# Tuning an antibody against a DUF2218 protein

The target is a DUF2218 domain-containing protein from Actinomycetes, possibly a single domain of it: MSDERSSTASVSTTSPERYAKQLAAHLGRRAQVRQIDGDTEITFDEGACLLQPGDNVLHLRASSRDEDGLAIVKDVVGRHLERFGQRHELRVDWHDE

The starting antibody Fv, numbered sequentially along each chain: VH: DVQLQESGPSLVKPSQTLSLTCSVTGDTILVKSLSWIRKFPGNRLEYMGYVSKFGNADYNPSLKSRISITRDTSKNQYYLDLNSVTTEDTATYYCANHLLRYWGQGTLVTVSA VL: DIVLTQSPATLSVTPGNSVSLSCRASQSVSNLFHWYQQKSHESPRLLIKFISELLSGIPSRFSGSGSGTDFTLSINSVETEDFGMYFCQQFLDFPTTFGGGTKLEIK

The predicted pose of the binder on its target:
């Protein structure tokens, strides 16, 4: 079994696909972006984040092989999403697993 | 332990290309993605860019049209090319791992006619 | 780019006294904020990661604090080996940026 660490967040929004696309476009300059059955996977040097649009929600799963990498992925993805959704007061609350 | 060492010319003429090599030895698994940083006279630090463990590179927009960062993974070597230099490119050049935890000792490059 | 403004530019201190160095960011940088030390003729050395986490081997007289846009590096009872330059860094936005530095020097 891989020794990966993960954290999840569920972000309430009426525009989950738009924010996933916006995150992918912005972060894709510094990371690899893959589309997986309507989901988006963003892979950084430090780890990865899966973006899963749902019904009025965007689900995020961050993962990394170490705690520092996980912290970086969570903050880079989460803070950029909050910045994009600032006018709608989006909050990203991570739950470590 | 991992060691990073910059090498290359200490003097470059204006309009030429500055070419540096970063050699990584020891525990090389600690350095898969590599960054270049420079320190100007007056102690200002500027992040120049990196090459990722995937082989992708990204650069500070201030340098974007002049800079290239590449690697040879079989040699554990990373390269910086900075084109069309001016005296404003005089600085101490460092390589470091992407998270800037492990640094080389730095090499001073002077750009002078 | 996120601008980091360090103050003061120079801080003169007698060994044994305590000091605080300030870094202010032009926008929030989350926890992706770090402190480096650079002594004469050396490369930068990571002291504190993620605002307040001391790296292994860093003396406990160093501490970091702050949030949002305002950050502080504190040195309790400065020792002679502490003199040199101190830089803050943000790693949230690309390109990563550094503060202009604070020179800690003997009074």
């Amino acid at each position: 079994m891989s020794d990966e660490r993960s954290s999840t967040a569920s972000v309430s929004t009426t525009s989950p696909e738009r924010y996933a696309k916006q995150l992918a476009a912005h972060l894709g300059r510094r990371a690899q972006v893959r589309q997986i059955d309507g989901d988006t996977e963003i892979t950084f040097d430090e780890g990865a984040c899966l973006l899963q649009p749902g019904d009025n929600v965007l689900h995020l799963r961050a993962s990394s092989r170490d705690e520092d990498g996980l912290a970086i992925v969570k903050d880079v993805v989460g803070r950029h999403l909050e910045r994009f959704g600032q006018r709608h007061e989006l909050r990203v609350d991570w739950h470590d697993e | 332990d991992v060691q990073l060492q910059e090498s290359g010319p200490s003097l470059v003429k204006p309009s030429q290309t500055l070419s540096l090599t970063c050699s990584v030895t020891g525990d090389t698994i600690l350095v898969k993605s590599l960054s270049w940083i420079r320190k100007f006279p007056g102690n200002r630090l500027e992040y120049m860019g990196y090459v990722s463990k995937f082989g992708n590179a990204d650069y500070n927009p201030s340098l974007k049209s002049r800079i290239s960062i590449t690697r040879d993974t079989s040699k554990n070597q990373y390269y910086l090319d900075l084109n069309s230099v001016t005296t404003e490119d005089t600085a101490t050049y460092y390589c470091a791992n992407h998270l800037l935890r492990y640094w080389g000792q730095g090499t001073l490059v002077t750009v002078s006619a | 780019d996120i601008v980091l403004t360090q103050s003061p530019a120079t801080l003169s201190v007698t060994p044994g006294n305590s000091v605080s160095l300030s870094c202010r960011a032009s926008q929030s940088v989350s926890n992706l904020f770090h402190w480096y030390q650079q002594k004469s003729h050396e490369s930068p050395r990571l002291l504190i990661k993620f605002i307040s986490e001391l790296l292994s081997g860093i003396p406990s007289r160093f501490s970091g604090s702050g949030s949002g846009t305002d950050f502080t590096l504190s040195i309790n009872s400065v020792e002679t080996e502490d003199f040199g330059m101190y830089f803050c860094q943000q790693f949230l936005d690309f390109p990563t940026t550094f503060g202009g530095g604070t020179k800690l020097e003997i009074k």

All structures and binding changes here are computed predictions, not measurements.

## CDR-H3, CDR-H2 and the light-chain loops

The model says heavy-chain L99G with light-chain L92W greatly weakens the interface, and the starting design remains the current lead. Heavy-chain Leu99 packs against target Glu46 and Ile72. Light-chain Leu92 rests on target Arg79 and His80, and its backbone hydrogen-bonds to target Arg30. The variant has no reliable pose, perhaps because glycine leaves a cavity or tryptophan crowds the helix.

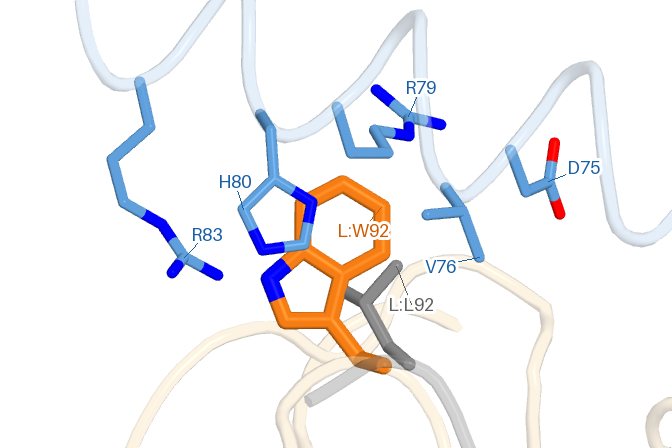
Light-chain L92W, overlaid on the earlier pose near target Arg79 and His80, with the old side chain gray, the new one orange and target residues blue. Each close-up shows one of several predicted models, with close polar atoms joined by dashes; the text counts only contacts that most of the models share.

Predicted affinity with heavy-chain K53W/F54D and light-chain L32N is severely compromised. In the current lead, heavy-chain Lys53 lies against target Asp45, heavy-chain Phe54 against target Gln32 and Thr43, and light-chain Leu32 against target Ile72 and Asp75. The model cannot place this variant with confidence. Removing a positive charge and adding a negative one near target Asp45 may be costly.

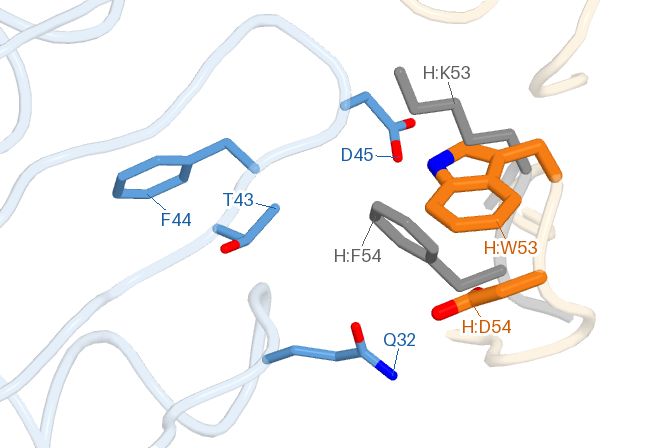
Heavy-chain K53W/F54D, overlaid on the earlier pose beside target Gln32, Thr43 and Asp45.

The light-chain F94Q variant's predicted affinity rises above the current lead's, and the replacement is carried forward. In CDR-L3, Phe94 only grazes target Arg30, whereas Gln94 packs against it. A flexible, polar side chain may suit this arginine better than a rigid ring. Elsewhere, the heavy-chain Lys53 backbone gains a hydrogen bond to target Asp45.

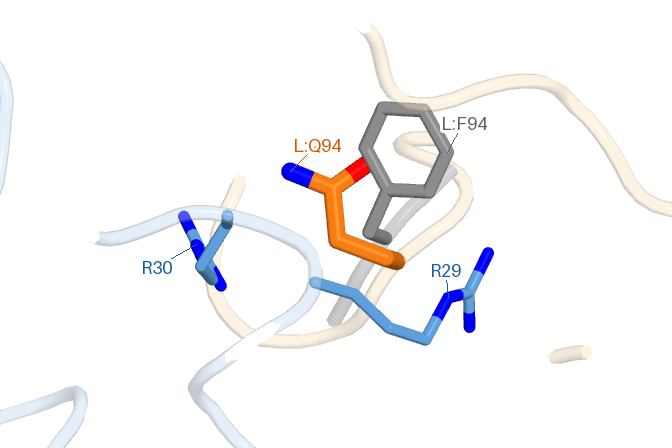
Light-chain F94Q beside target Arg29 and Arg30.

For the light-chain L32F/F91Y variant, modelled affinity declines steeply. Both original residues pack on target Ile72, and the Phe91 backbone also bonds to target Arg30. No dependable pose emerges, possibly because two enlarged side chains compete for the same small hydrophobic patch.

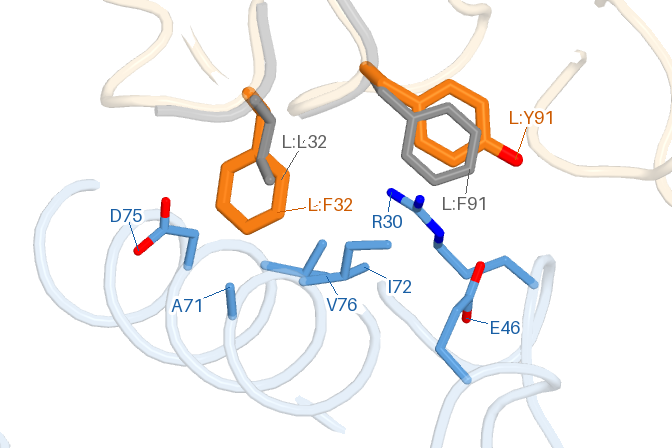
Light-chain L32F/F91Y, overlaid on the earlier pose near target Arg30, Ile72 and Asp75.

Heavy-chain F54W/L99F with light-chain F50I makes predicted binding much weaker. Heavy-chain Leu99 and light-chain Phe50 both meet target Ile72, and Phe50 also covers target Asp68 and Ala71. Reshaping them may spoil that fit, but the variant's placement is too uncertain to separate their effects from the change at heavy-chain Phe54.

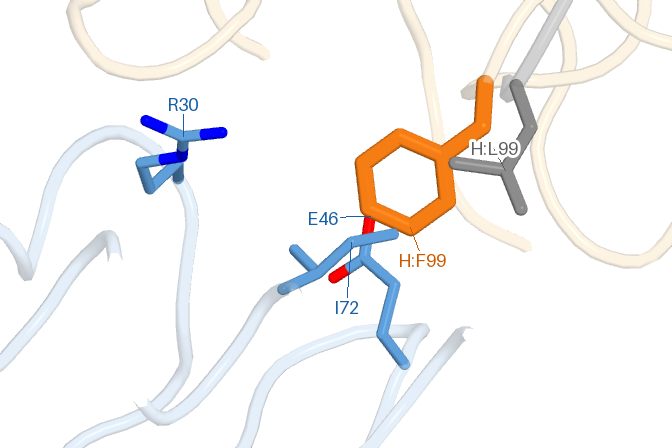
Heavy-chain L99F, overlaid on the earlier pose near target Arg30, Glu46 and Ile72.

## Around target Ala31 and Asp45

With heavy-chain D58Y and light-chain N31K, the computed association is favored over the current lead, and both replacements are kept. In CDR-H2, Asp58 forms a salt bridge with target Arg29. Tyr58 instead spreads across target Arg29, Arg30 and Ala31 and hydrogen-bonds to the Ala31 backbone. Light-chain Lys31 only brushes target Asp75, losing the backbone bond Asn31 makes.

Heavy-chain Asn56 also gains a bond to target Gln32, while light-chain Lys49 and Phe50 lose packing on target Asp68 and Ala71, respectively. The broad aromatic contact is a plausible source of the gain, though neither replacement is tested alone.

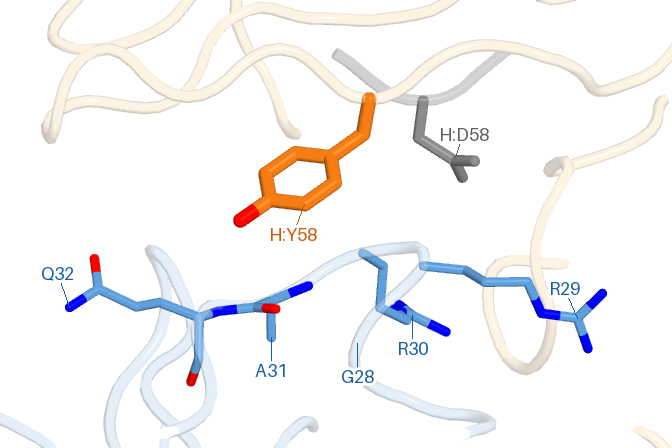
Heavy-chain D58Y beside target Arg29, Arg30 and Ala31.

The model says heavy-chain S52A sharply weakens the interface. Ser52 makes only marginal contact with target Asp45, and Ala52 makes no lasting target contact. Its neighbor, heavy-chain Lys53, loses both packing and backbone hydrogen bonding with target Asp45, although light-chain Lys49 regains packing on target Asp68. The serine hydroxyl may hold CDR-H2 in shape, so a residue can matter while scarcely touching the target.

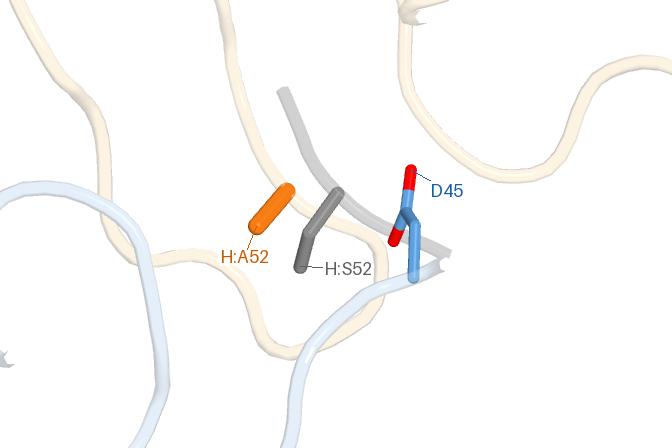
Heavy-chain S52A near target Asp45.

Expected affinity with heavy-chain Y58K and light-chain K31N is badly compromised, and the pose becomes uncertain. Light-chain Asn31, near target Asp75, is already tolerated in earlier leads, so suspicion falls on heavy-chain Lys58. It gives up the tyrosine ring and may put positive charge beside target Arg29 and Arg30.

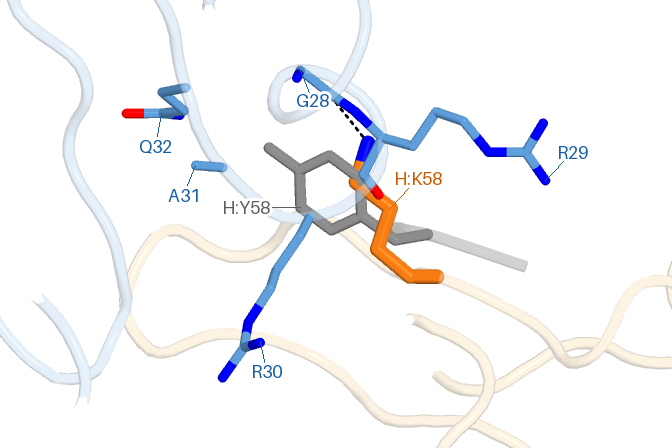
Heavy-chain Y58K beside target Arg29, Arg30 and Ala31.

The predicted affinity of heavy-chain H98Y with light-chain L32K sinks far below the current lead's. Heavy-chain His98 packs on target Asp45 and hydrogen-bonds to target Glu46. The variant finds no convincing arrangement. Tyrosine may be too long to reproduce that bond, and lysine brings a charge toward hydrophobic target Ile72.

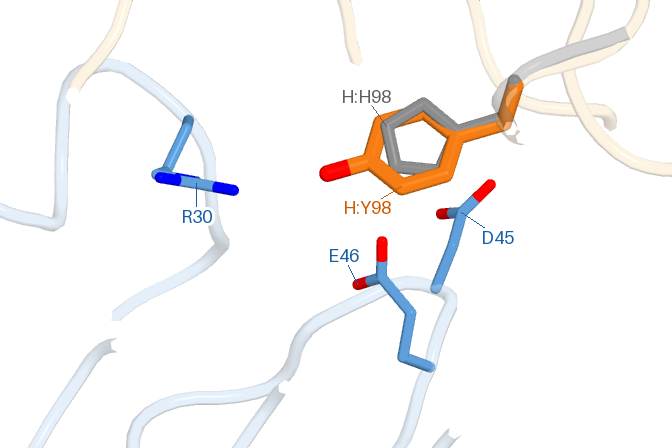
Heavy-chain H98Y, overlaid on the earlier pose near target Asp45 and Glu46.

For the heavy-chain F54W/H98L/R101Y variant, computed affinity declines heavily. Trp54 extends the packing from target Thr43 to Gln32 and Phe44, and bonds to Gln32. Tyr101 bonds to target Asp68, whereas Arg101 has no stable target contact, and light-chain Lys49 and Phe50 recover their packing.

However, heavy-chain Leu98 cannot hydrogen-bond to target Glu46. Heavy-chain Lys53 also loses its backbone bonds with target Asp45, and Asn56 its bond to target Gln32. These polar losses apparently outweigh the added contacts.

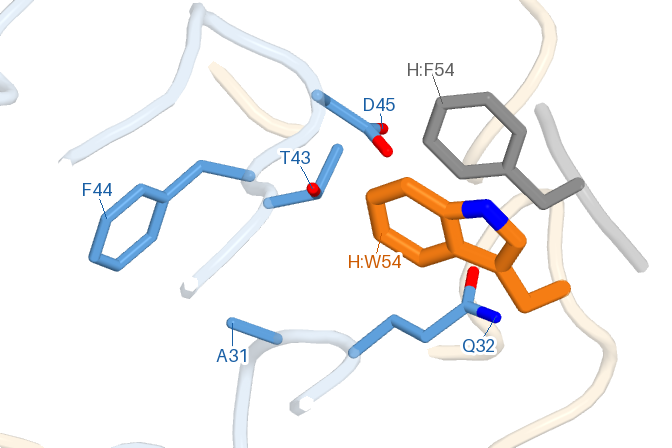
Heavy-chain F54W beside target Gln32, Thr43 and Phe44.

## CDR-L3 and the heavy-chain contacts

Heavy-chain S33R with light-chain K49H/F91Q makes modelled binding far weaker. The replacements disturb the heavy-chain Ser33 hydrogen bond to target Asp45, the light-chain Lys49 salt bridge to target Asp68, and the light-chain Phe91 packing on target Ile72. Arginine may be too bulky for the serine's site, and mostly neutral histidine is a poor substitute for lysine. Without a trustworthy pose, the cause stays open.

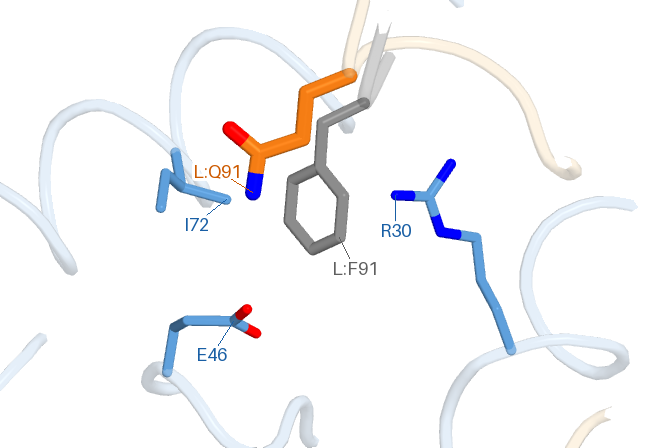
Light-chain F91Q near target Arg30, Glu46 and Ile72.

For the binder carrying heavy-chain F54I/Y58F, the predicted association is about on par with the current lead, which stays in place. Ile54 loses the contact with target Thr43. Phe58 still covers target Arg29, Arg30 and Ala31, but lacks the hydrogen bond. This suggests that the ring at position 58 matters more than its hydroxyl.

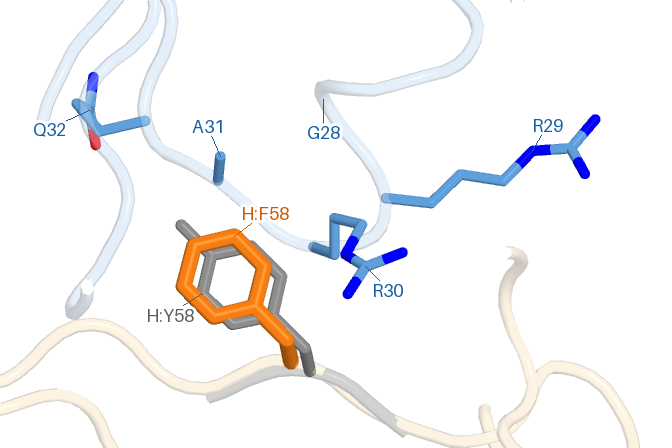
Heavy-chain Y58F beside target Arg29, Arg30 and Ala31.

The model says light-chain D93L alone drastically weakens the interface. Asp93 hydrogen-bonds to target His26 and His80 and forms a salt bridge with target Arg83. Leucine can do neither, and the model no longer settles on a pose. This polar, basic patch appears to need the carboxylate.

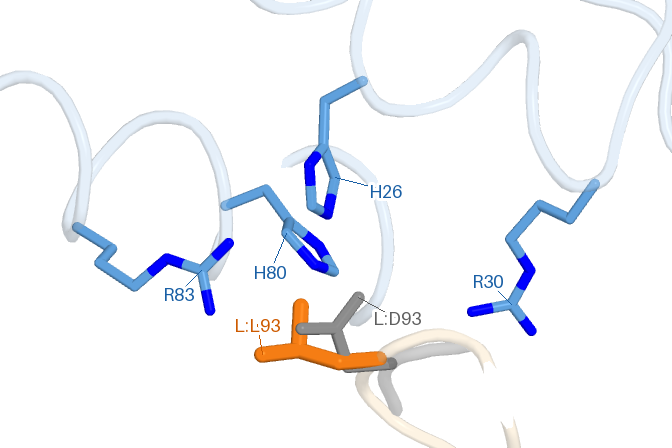
Light-chain D93L, overlaid on the earlier pose near target His26, His80 and Arg83.

Predicted affinity with heavy-chain H98L and light-chain S30G is compromised. Heavy-chain Leu98 again keeps the packing on target Asp45 but loses the bond to target Glu46. Light-chain Gly30 gives up the serine's bond to target Asp75 and its packing on target Arg79, and heavy-chain Asn56 lets go of target Gln32. Any of these losses could contribute.

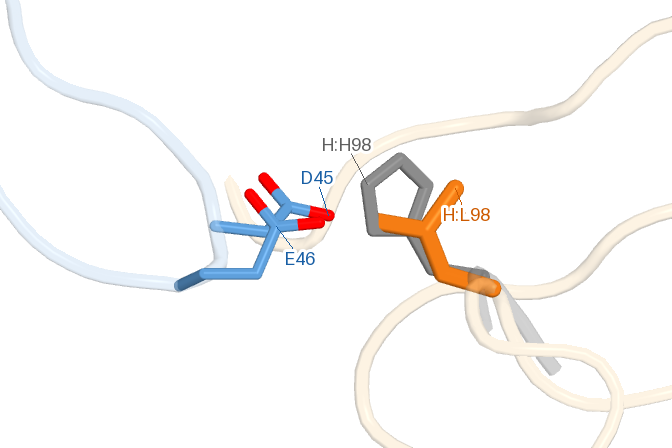
Heavy-chain H98L beside target Asp45 and Glu46.

The heavy-chain S52F/F54Y variant's expected affinity sinks well below the current lead's. Phe52 adds packing on target Ala31, Phe44 and Asp45, and Tyr54 reaches target Gln32 as well as Thr43. Yet heavy-chain Lys53 loses its backbone bonds with target Asp45, and Asn56 its bond to target Gln32. As with S52A, removing the serine may unsettle the loop.

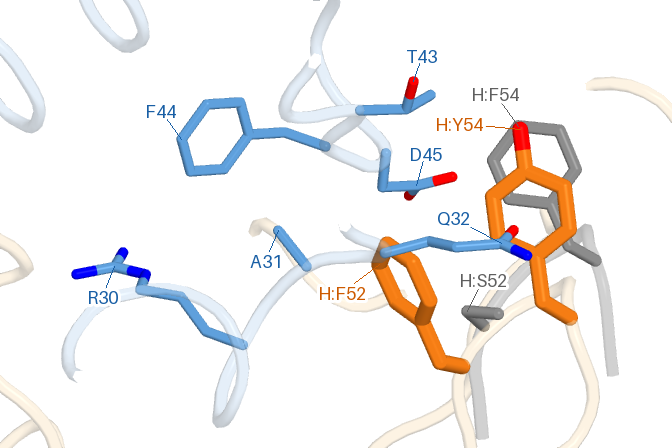
Heavy-chain S52F/F54Y near target Gln32, Thr43, Phe44 and Asp45.

## The target helix and strands

For heavy-chain R101Y with light-chain S30G/F91G, modelled affinity improves, and this variant becomes the current lead. Heavy-chain Tyr101 adds a hydrogen bond to target Asp68. Light-chain Gly30 only skims target Asp75 and Arg79. Light-chain Gly91 loses the packing on target Ile72 but keeps the backbone bond to target Arg30, which needs no side chain.

Light-chain Lys49 and Phe50 regain packing on target Asp68 and Ala71, respectively, so the binder may sit better against this helix. No single replacement can take the credit. Still, R101Y and S30G are tolerated here, which points toward H98L in the earlier variants that contain them.

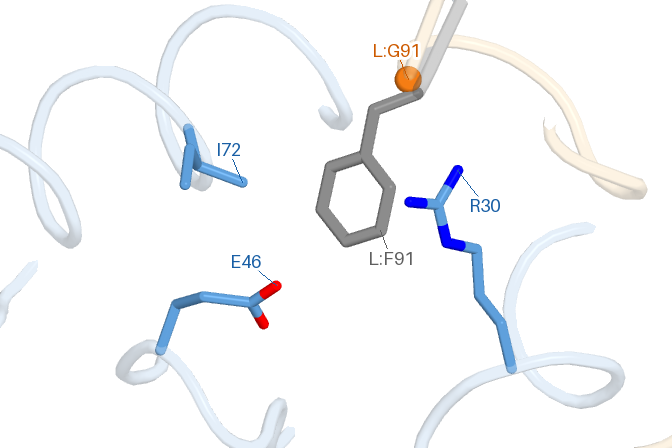
Light-chain F91G near target Arg30, Glu46 and Ile72.

Heavy-chain F54W makes predicted binding essentially no different, and it is not adopted. Phe54 packs on target Thr43, while Trp54 hardly reaches it. Together with the F54I/Y58F result, this suggests that the position contributes little.

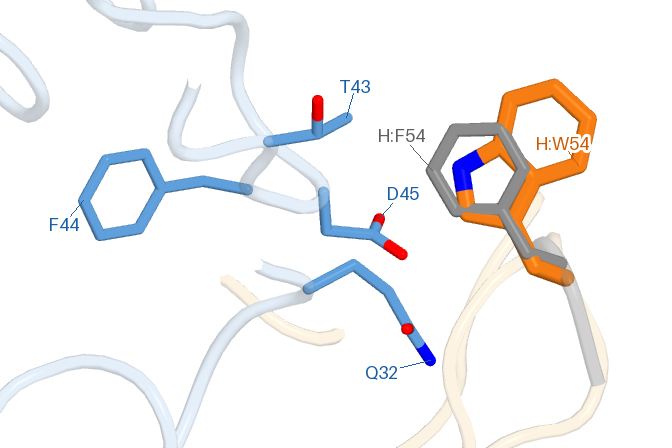
Heavy-chain F54W near target Gln32, Thr43, Phe44 and Asp45.

## The assembled interface

The best design carries heavy-chain D58Y/R101Y and light-chain S30G/N31K/F91G/F94Q. It has a confidently modelled interface and is predicted to bind far better than the start.

Its sequence is: VH: DVQLQESGPSLVKPSQTLSLTCSVTGDTILVKSLSWIRKFPGNRLEYMGYVSKFGNAYYNPSLKSRISITRDTSKNQYYLDLNSVTTEDTATYYCANHLLYYWGQGTLVTVSA VL: DIVLTQSPATLSVTPGNSVSLSCRASQSVGKLFHWYQQKSHESPRLLIKFISELLSGIPSRFSGSGSGTDFTLSINSVETEDFGMYFCQQGLDQPTTFGGGTKLEIK

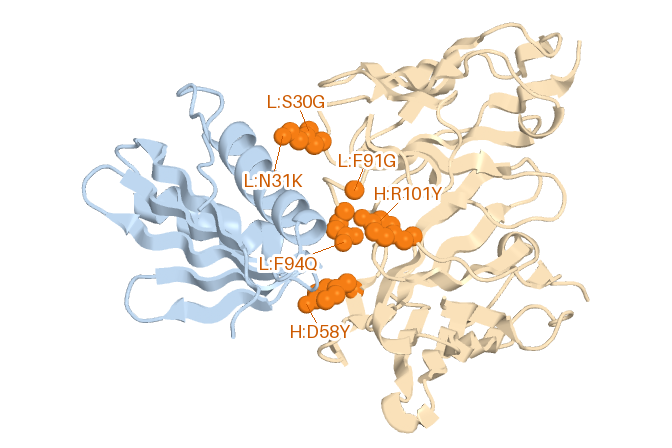
The whole final complex, with the target pale blue, the binder pale orange and side chains that differ from the start as orange spheres.

The predictions favor a polar network around target Asp45 and Glu46, made by heavy-chain Ser33, Lys53 and His98 and apparently supported by Ser52. Along target Arg29 to Ala31, they favor an aromatic ring at heavy-chain 58 and glutamine at light-chain 94, with the backbones of light-chain 91 and 92 bonding to Arg30.

On the helix, the preferred design pairs target Asp68 with light-chain Lys49 and heavy-chain Tyr101. It surrounds target Ile72 with heavy-chain Leu99 and light-chain Leu32 and Phe50, though replacements at these three are tested only in combinations. Target His80 and Arg83 favor an acidic partner at light-chain 93.

The predictions argue against replacing heavy-chain Ser52, putting leucine in place of heavy-chain His98 or light-chain Asp93, adding bulk around target Ile72, or placing positive charge at heavy-chain 58. Added packing is not favored when it comes at the cost of the hydrogen bonds to target Asp45 and Glu46.